Antibody Fv design against an Enterobacteriaceae YdgH/BhsA/McbA-like domain-containing protein

Target sequence: MKSIKLLLAAMLVFTSIGQAFAIEEVQSSEGRVAIGSVSASGALTLDDLTAELGHKAQAAGASSFRVVSAGGRNTLNGVAELYK

Starting Fv: VH: DVQLQESGPSLVKPSQTLSLTCSVTGDSISYVDWSWIRKFPGNRLEYMGYVDDDGNTNYNPSLKSRISITRDTSKNQYYLDLNSVTTEDTATYYCANGNLTYWGQGTLVTVSA VL: DIVLTQSPATLSVTPGNSVSLSCRASQSIGDNLHWYQQKSHESPRLLIKYKNERLSGIPSRFSGSGSGTDFTLSINSVETEDFGMYFCQQLSTTTWTFGGGTKLEIK

Predicted structure:
Amino acid sequence: MKSIKLLLAAMLVFTSIGQAFAIEEVQSSEGRVAIGSVSASGALTLDDLTAELGHKAQAAGASSFRVVSAGGRNTLNGVAELYK
Amino acid sequence: DVQLQESGPSLVKPSQTLSLTCSVTGDSISYVDWSWIRKFPGNRLEYMGYVDDDGNTNYNPSLKSRISITRDTSKNQYYLDLNSVTTEDTATYYCANGNLTYWGQGTLVTVSA
Amino acid sequence: DIVLTQSPATLSVTPGNSVSLSCRASQSIGDNLHWYQQKSHESPRLLIKYKNERLSGIPSRFSGSGSGTDFTLSINSVETEDFGMYFCQQLSTTTWTFGGGTKLEIK
């Protein structure tokens, strides 16, 4: 219990400094205004690819992103569309 | 708002490097992807590749040995270099944003001896 | 590479009539299919995203349907401004490809 509270406190400090916890990944562009795309390469898992795309989307000033392309053999590459 | 314009030579000799510039206005190129596309005589479109916010690239495999896409964020420009061209590279070249919603007007490049 | 086959190559139509343009993918691409229009001496214009999401400013006579491997662009009551080339594009993989196009021309 004590170690869990310390971990939560550290995570809260991290998220408070970094603004919103995670940029929203969406599965539809309906009702959204696209502002461009970002891409990532060399990810080992789909979750890692999505996390990197989300980080780039946030840095670009997007409110949400949609993974629209993904592929690769040993590592994953992907593209996400960004929304206002 | 975002506008793209291609510039460069309209005539290139075989075996030379085709070099084009895309000038972007209305937004910074720093944070998102930017694309090159070409349209051959006969109306076939080919996606050539993109450059991302880190300067990393993803190229059409058919071009990978000959293509280079680079950028200069201080000029808000990005570039296409296509090496060792042949007459089969004659096409209209377009720059576009990463999700292909904004396109330049296109520039015809003829490869001829 | 994912091959997109568009048919017919040329479609002749009298203004006021409706048409359907076909795009078939060599493998399933889900809903990851865009439609573009290109008129003479113009750049391609994105009409429809992700199978059926019409962009703002695109007339409601344009609609998209299908999924997986078979996709259709429908134009109800074709107008003279609609003549030109139509291309489909897949973005399911990071190697994006276009169909060969359908030329829509006046009959």

The site is mostly a strand surface, comprising target I35 to S39, R66 to G71 and residues from N77 to Y83. Beside it lie helical E52, K56, A59 and A60 and a loop around S29. Binder residues are marked heavy or light and numbered sequentially along each chain; unmarked contact partners belong to the target.

All structures and effects described here come from prediction and may not reflect real binding. Each mutant is built on and compared with the baseline, the best design up to that point.

Mutant 1. The replacements are light Y50P and light S92W. The tyrosine lies against R66 and V68 and hydrogen bonds to E81, while the serine only grazes S69 and A70. This mutant is predicted to underperform the baseline. Proline makes a backbone hydrogen bond to R66, and tryptophan merely brushes A70 and G71. Losing the tyrosine's ring and hydroxyl is a likely cost, though the replacements are not separated.

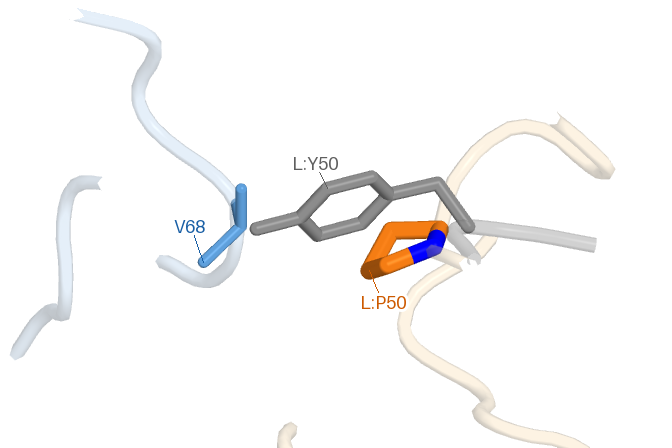
Light Y50P near target V68, with the old binder laid onto the new pose, the old side chain gray, the new one orange and the target blue. Dashes in these pictures mark polar contacts in a single prediction; the text goes by what most predictions agree on, which may be fewer bonds.

Mutant 2. Heavy N58, in CDR-H2, has no steady contact with the target. Introducing N58D decreases predicted affinity. The aspartate makes no steady contact either, but heavy D52 loses its salt bridge to K56 and light Y50 its hydrogen bond to E81. Any effect of the added charge seems indirect.

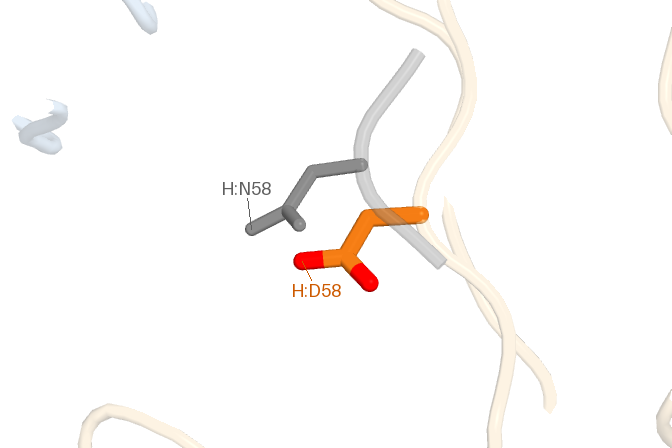
Heavy N58D, with no target residue close enough to be drawn.

Mutant 3. Heavy V32, in CDR-H1, sits loosely against S37, V38, A60 and L82. Modelling of V32L places it above the baseline, and it is carried forward. Leucine also just reaches I35, and neighbouring heavy Y31 now rests on A59. A slightly longer aliphatic side chain may suit this largely hydrophobic patch, although its contacts remain faint.

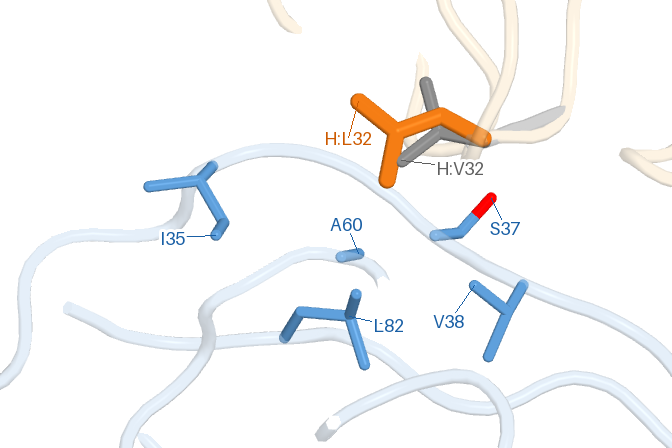
Heavy V32L with target I35, S37, V38, A60 and L82.

Mutant 4. Light T94, in CDR-L3, rests on S69, A70 and N77. What is modelled here is T94V, and it appears to leave binding unaffected, so the baseline stands. Valine keeps only the N77 contact. It has nearly threonine's shape, and the lost hydroxyl had no hydrogen bond to the target, which may explain the tolerance.

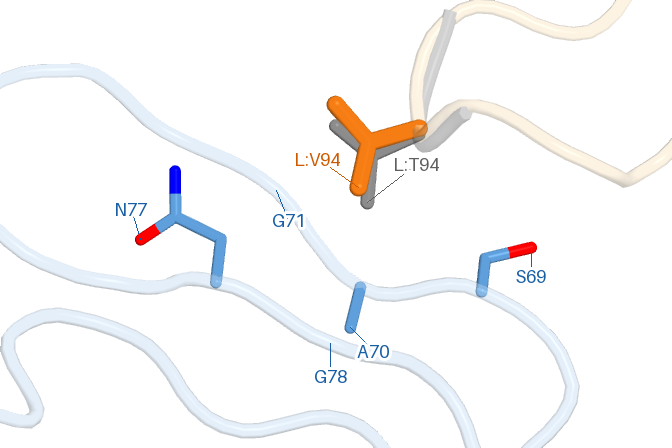
Light T94V with target S69, A70, G71, N77 and G78.

Mutant 5. This mutant carries heavy D33N and light L91S. The aspartate lies along S37 to S39, pairing backbones with S37 and hydrogen bonding to both serines. The leucine covers V68, and its backbone bonds to S69. The mutant is expected to bind less well than the baseline. The pose shifts: asparagine holds S37 and V38 but releases S39, the new serine has no steady contact, and heavy Y50 leaves S39 and V79. Removing the hydrophobic cover from V68 may loosen the fit.

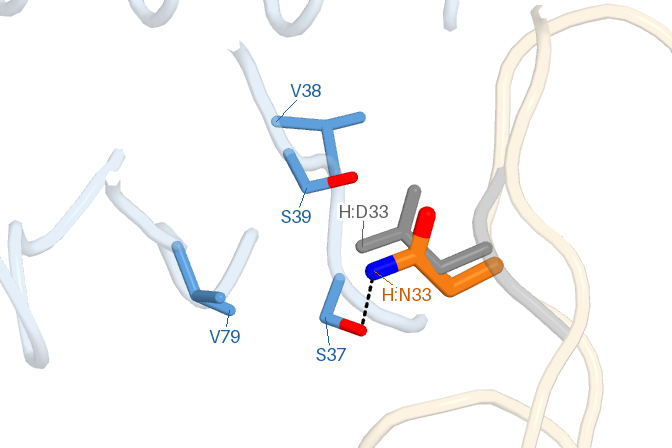
Heavy D33N with target S37, V38, S39 and V79.

Mutant 6. Heavy D33N is combined with light N32R and light L91W. Heavy D33 runs along S37 to S39, light N32 hardly reaches V68, and light L91 contacts V68 and S69. Introducing these replacements increases predicted affinity, and all three enter the baseline. Asparagine keeps the backbone pairing with S37. Tryptophan spreads over S37, V68 and E81 and retains the S69 bond. Arginine lies on V68 and hydrogen bonds to the backbone of V67 and V68. It also approaches the like-charged R66, but light D31 gains a salt bridge there as light E53 loses one. Arginine's reach to the backbone plausibly helps, though no replacement can be credited alone.

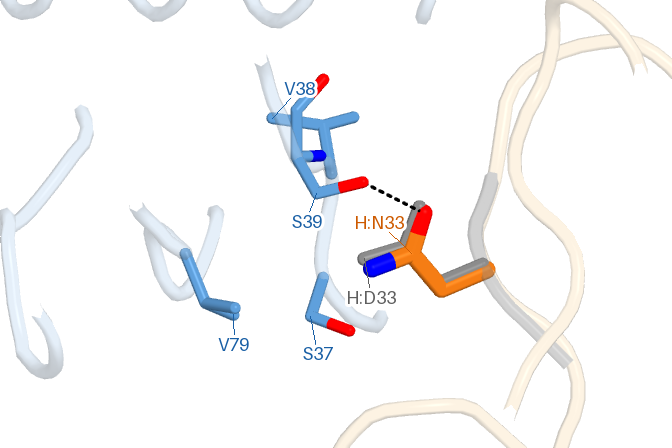
Heavy D33N with target S37, V38, S39 and V79.

Mutant 7. Heavy L32 is in slight contact with I35, S37, V38, A60 and L82. Modelling of L32Y ranks it below the baseline. Tyrosine presses more firmly on I35, G36, A60 and L82, but heavy G98 loses a backbone hydrogen bond to S37. The ring may be too bulky to let the neighbouring loop settle against the strand.

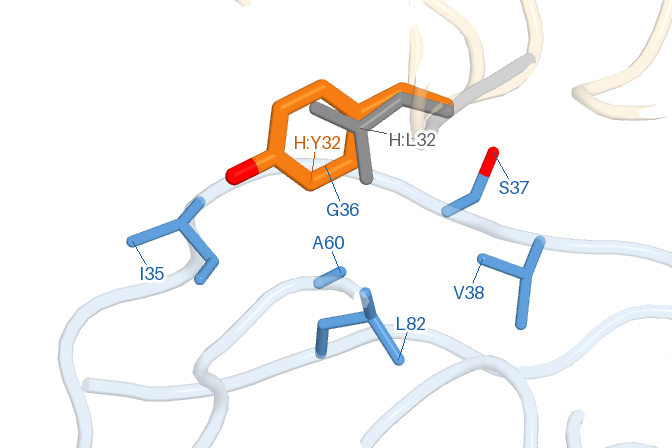
Heavy L32Y with target I35, G36, S37, V38, A60 and L82.

Mutant 8. The replacements are light W91L and light T94V. The tryptophan covers S37, V68 and E81, while the threonine now only skims S69, A70 and N77. In the model, the pair appears to enhance binding, and both are kept. Leucine retains V68 and the backbone bond to S69, and valine settles against S69, A70, N77 and G78. Light K49 regains a salt bridge to E81 that was lost in mutant 6. T94V alone was neutral on an earlier baseline, so the gain may come from relieving bulk near E81, or from the combination.

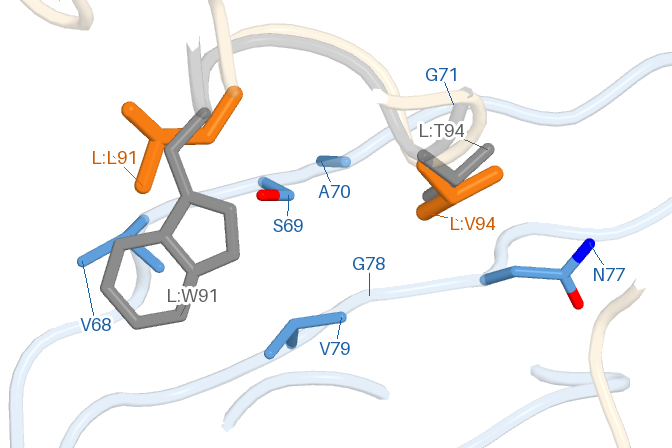
Light T94V and light W91L with target V68, S69, A70, G71, N77, G78 and V79.

Mutant 9. This mutant carries heavy L32I, heavy Y50K and light L91V. Heavy L32 skims the patch around V38, heavy Y50 lies on S39 and V79, and light L91 holds V68 and S69. It is predicted to underperform the baseline by a wide margin. Isoleucine touches much the same patch, lysine hardly meets S39 or V79, and valine has no steady contact. The short valine, like serine in mutant 5, may fail to reach V68, and a positive charge beside V79 could add to the cost.

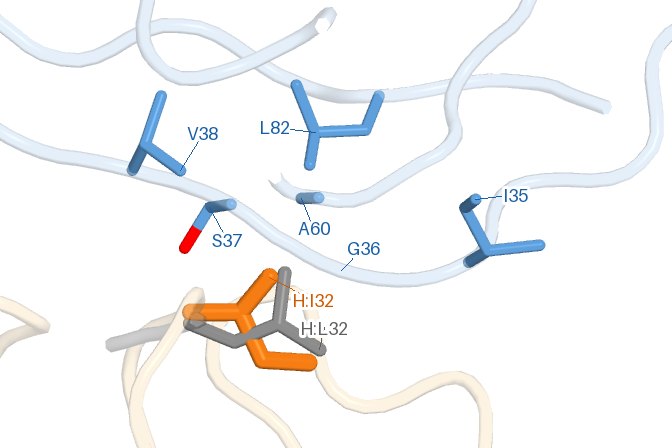
Heavy L32I with target I35, G36, S37, V38, A60 and L82.

Mutant 10. The replacements are heavy Y31L, light E53N and light L91I. The tyrosine rests on A59 and A60, the glutamate hydrogen bonds to S29 and the E30 backbone, and the leucine holds V68 and S69. Introducing them leaves predicted affinity about the same, and none is kept. The new leucine retains A60, asparagine only brushes E30, and isoleucine preserves the contacts with V68 and S69. This suggests that the loop around S29 is a minor part of the site.

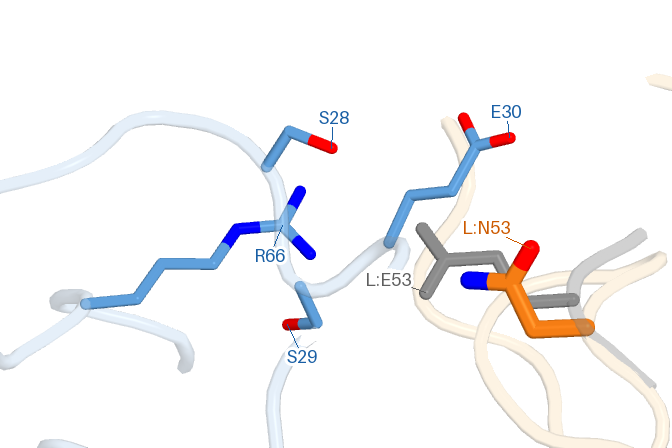
Light E53N with target S28, S29, E30 and R66.

Mutant 11. Heavy Y31F is paired with heavy D54E. The tyrosine contacts A59 and A60, and the aspartate forms a salt bridge with K56 close to the like-charged E52. Modelling places the pair level with the baseline, which stays. Both new residues reproduce the old contacts. The alanines probably need only a nonpolar surface, and K56 can pair with either acid.

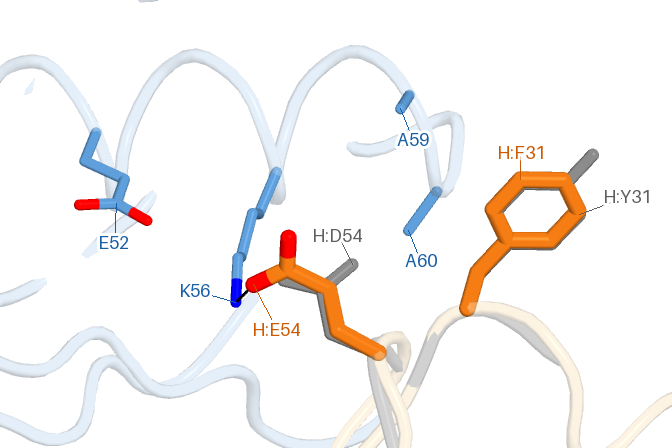
Heavy Y31F and heavy D54E with target E52, K56, A59 and A60.

Mutant 12. Heavy Y50, in CDR-H2, leans on S39 and V79. Y50H is modelled here and appears to leave binding unaffected, so it is not kept. Histidine trades that packing for a hydrogen bond to S39, while heavy D52 loses its own bond to that serine. The exchanges may roughly cancel.

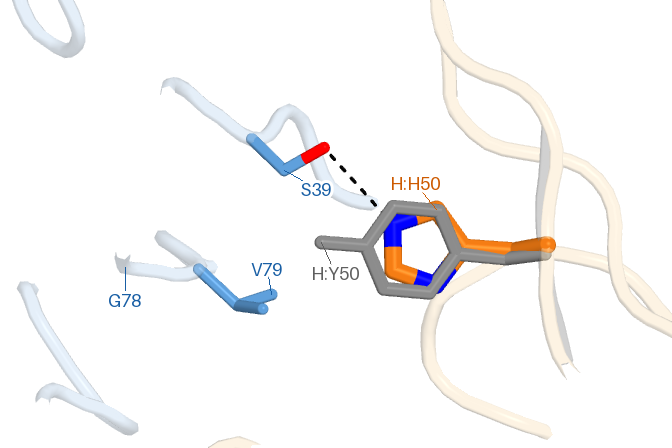
Heavy Y50H with target S39, G78 and V79.

Mutant 13. This mutant carries heavy Y50Q, at the residue over S39 and V79, and light K49Q, at the framework lysine paired with E81. It matches the baseline in predicted binding and is set aside. The heavy glutamine hydrogen bonds to S39, as histidine does, and the light one only grazes S29 and E81. The E81 salt bridge therefore seems dispensable here.

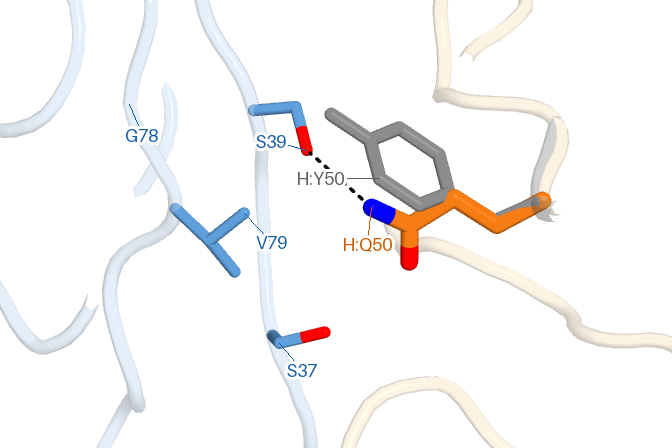
Heavy Y50Q with target S37, S39, G78 and V79.

Mutant 14. The replacements are heavy S30A, light R32L and light W96R. The serine has no steady contact, the arginine bonds to the backbone of V67 and V68, and the tryptophan bonds to S69 and covers V79. Introducing them sharply decreases predicted affinity. Alanine still makes no steady contact, leucine just brushes V68, and the new arginine hardly touches V79. The light-chain replacements are the likely causes, since each gives up hydrogen bonding and packing on the strands, but their shares are unknown.

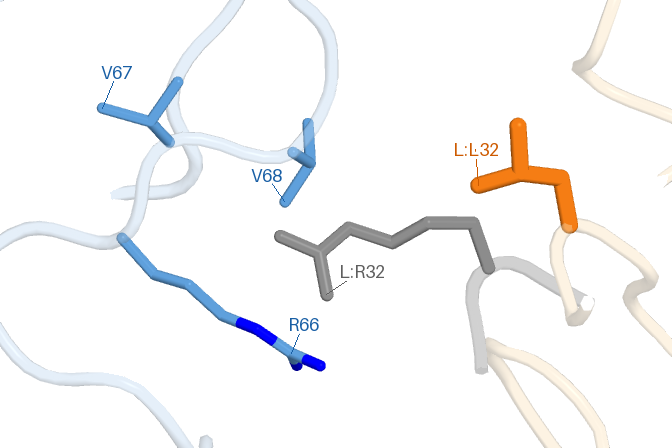
Light R32L with target R66, V67 and V68.

Mutant 15. Heavy Y50 sits against S39 and V79. Modelling of Y50F puts it level with the baseline, which is retained. Phenylalanine packs on the same residues, so the hydroxyl appears unnecessary.

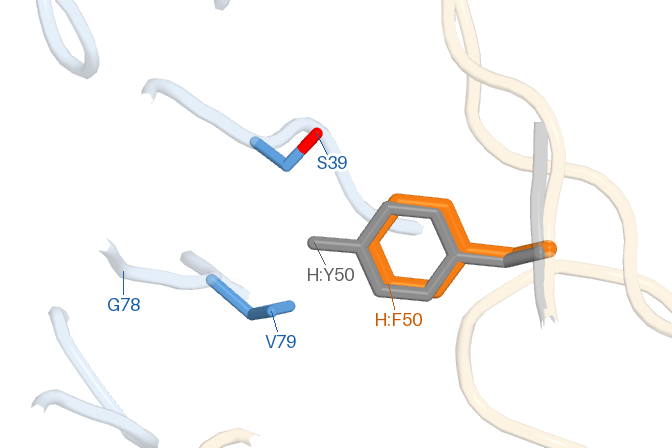
Heavy Y50F with target S39, G78 and V79.

Mutant 16. Heavy G98E is paired with light D31R. The glycine, in CDR-H3, lies just beside S37, and the aspartate forms a salt bridge with R66. In the model, the pair appears to impair binding severely. No reliable bound arrangement emerges, so new contacts cannot be assigned. Glutamate may not fit where glycine approaches the strand, and arginine would be expected to repel R66; either could be responsible.

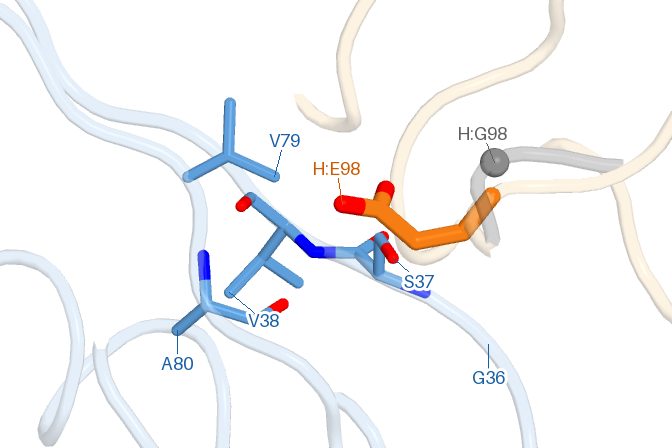
Heavy G98E, laid onto the earlier design's pose, with target G36, S37, V38, V79 and A80.

Mutant 17. Heavy D54E is tried alone, at the aspartate that pairs with K56 near E52. This mutant is predicted to match the baseline and is not adopted. Glutamate keeps the salt bridge and adds some packing on K56, but stays close to E52. As in mutant 11, the acid's length seems to matter little.

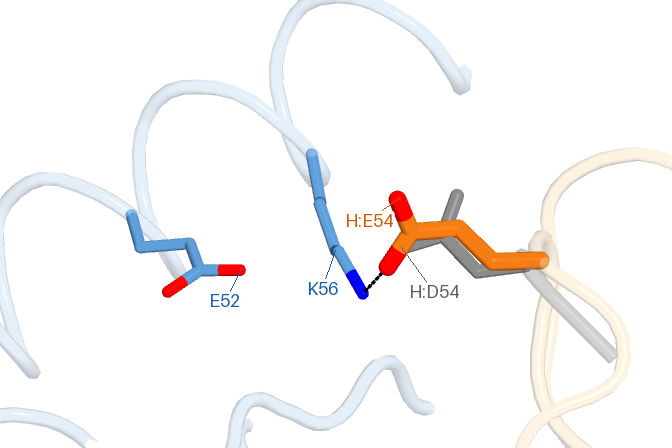
Heavy D54E with target E52 and K56.

Mutant 18. Light S92 makes a backbone-to-backbone hydrogen bond with A70. Introducing S92N leaves predicted affinity essentially unchanged, and the baseline stands. Asparagine keeps the same bond, presumably because it does not involve the side chain.

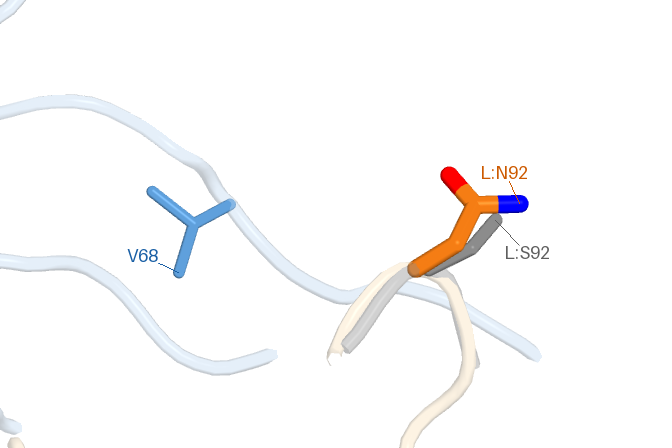
Light S92N with target V68.

The best design overall is mutant 8, which differs from the start by heavy V32L, heavy D33N, light N32R and light T94V. It is predicted to bind far better than the starting Fv, with a confidently modelled interface.

Final Fv: VH: DVQLQESGPSLVKPSQTLSLTCSVTGDSISYLNWSWIRKFPGNRLEYMGYVDDDGNTNYNPSLKSRISITRDTSKNQYYLDLNSVTTEDTATYYCANGNLTYWGQGTLVTVSA VL: DIVLTQSPATLSVTPGNSVSLSCRASQSIGDRLHWYQQKSHESPRLLIKYKNERLSGIPSRFSGSGSGTDFTLSINSVETEDFGMYFCQQLSTVTWTFGGGTKLEIK

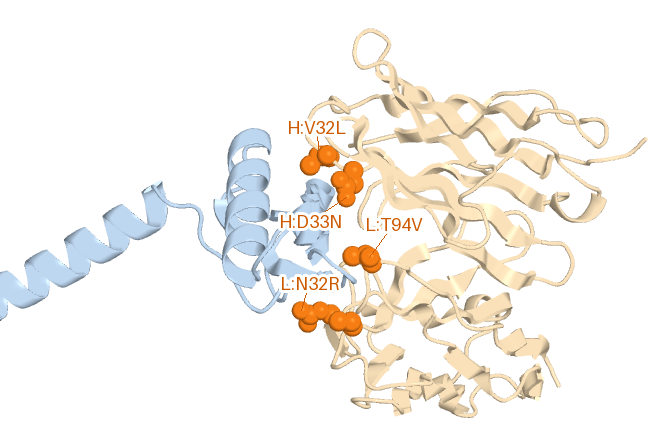
The whole final complex, with the target pale blue, the binder pale orange and side chains that differ from the start as orange spheres.

The predictions favor a binder that combines backbone hydrogen bonds to the target's strands with well-sized hydrophobic side chains. Along target S37 to S39, the best design uses asparagine at heavy 33, supported by heavy N99. Leucine is favored over valine or tyrosine at heavy 32. Around target V68 and V79, the favored set is light R32 reaching the backbone, leucine or isoleucine at light 91, and light Y50 and W96 supplying both rings and hydrogen bonds, with light V94 beside A70 and N77. Acids at heavy 52 to 54 and light 31 complement target K56 and R66. Several of these preferences are inferred from combined replacements.

There is more freedom at heavy 31, which accepts other nonpolar residues, and heavy 50, which accepts an aromatic ring or a neutral hydrogen-bonding side chain. The contacts of light K49 and E53 appear optional.

The predictions argue against tyrosine at heavy 32 and aspartate at heavy 58. With less certainty, because they occur only in combinations, they also disfavor short side chains at light 91, proline at light 50, leucine at light 32, glutamate at heavy 98, and positive charge at heavy 50, light 31 or light 96.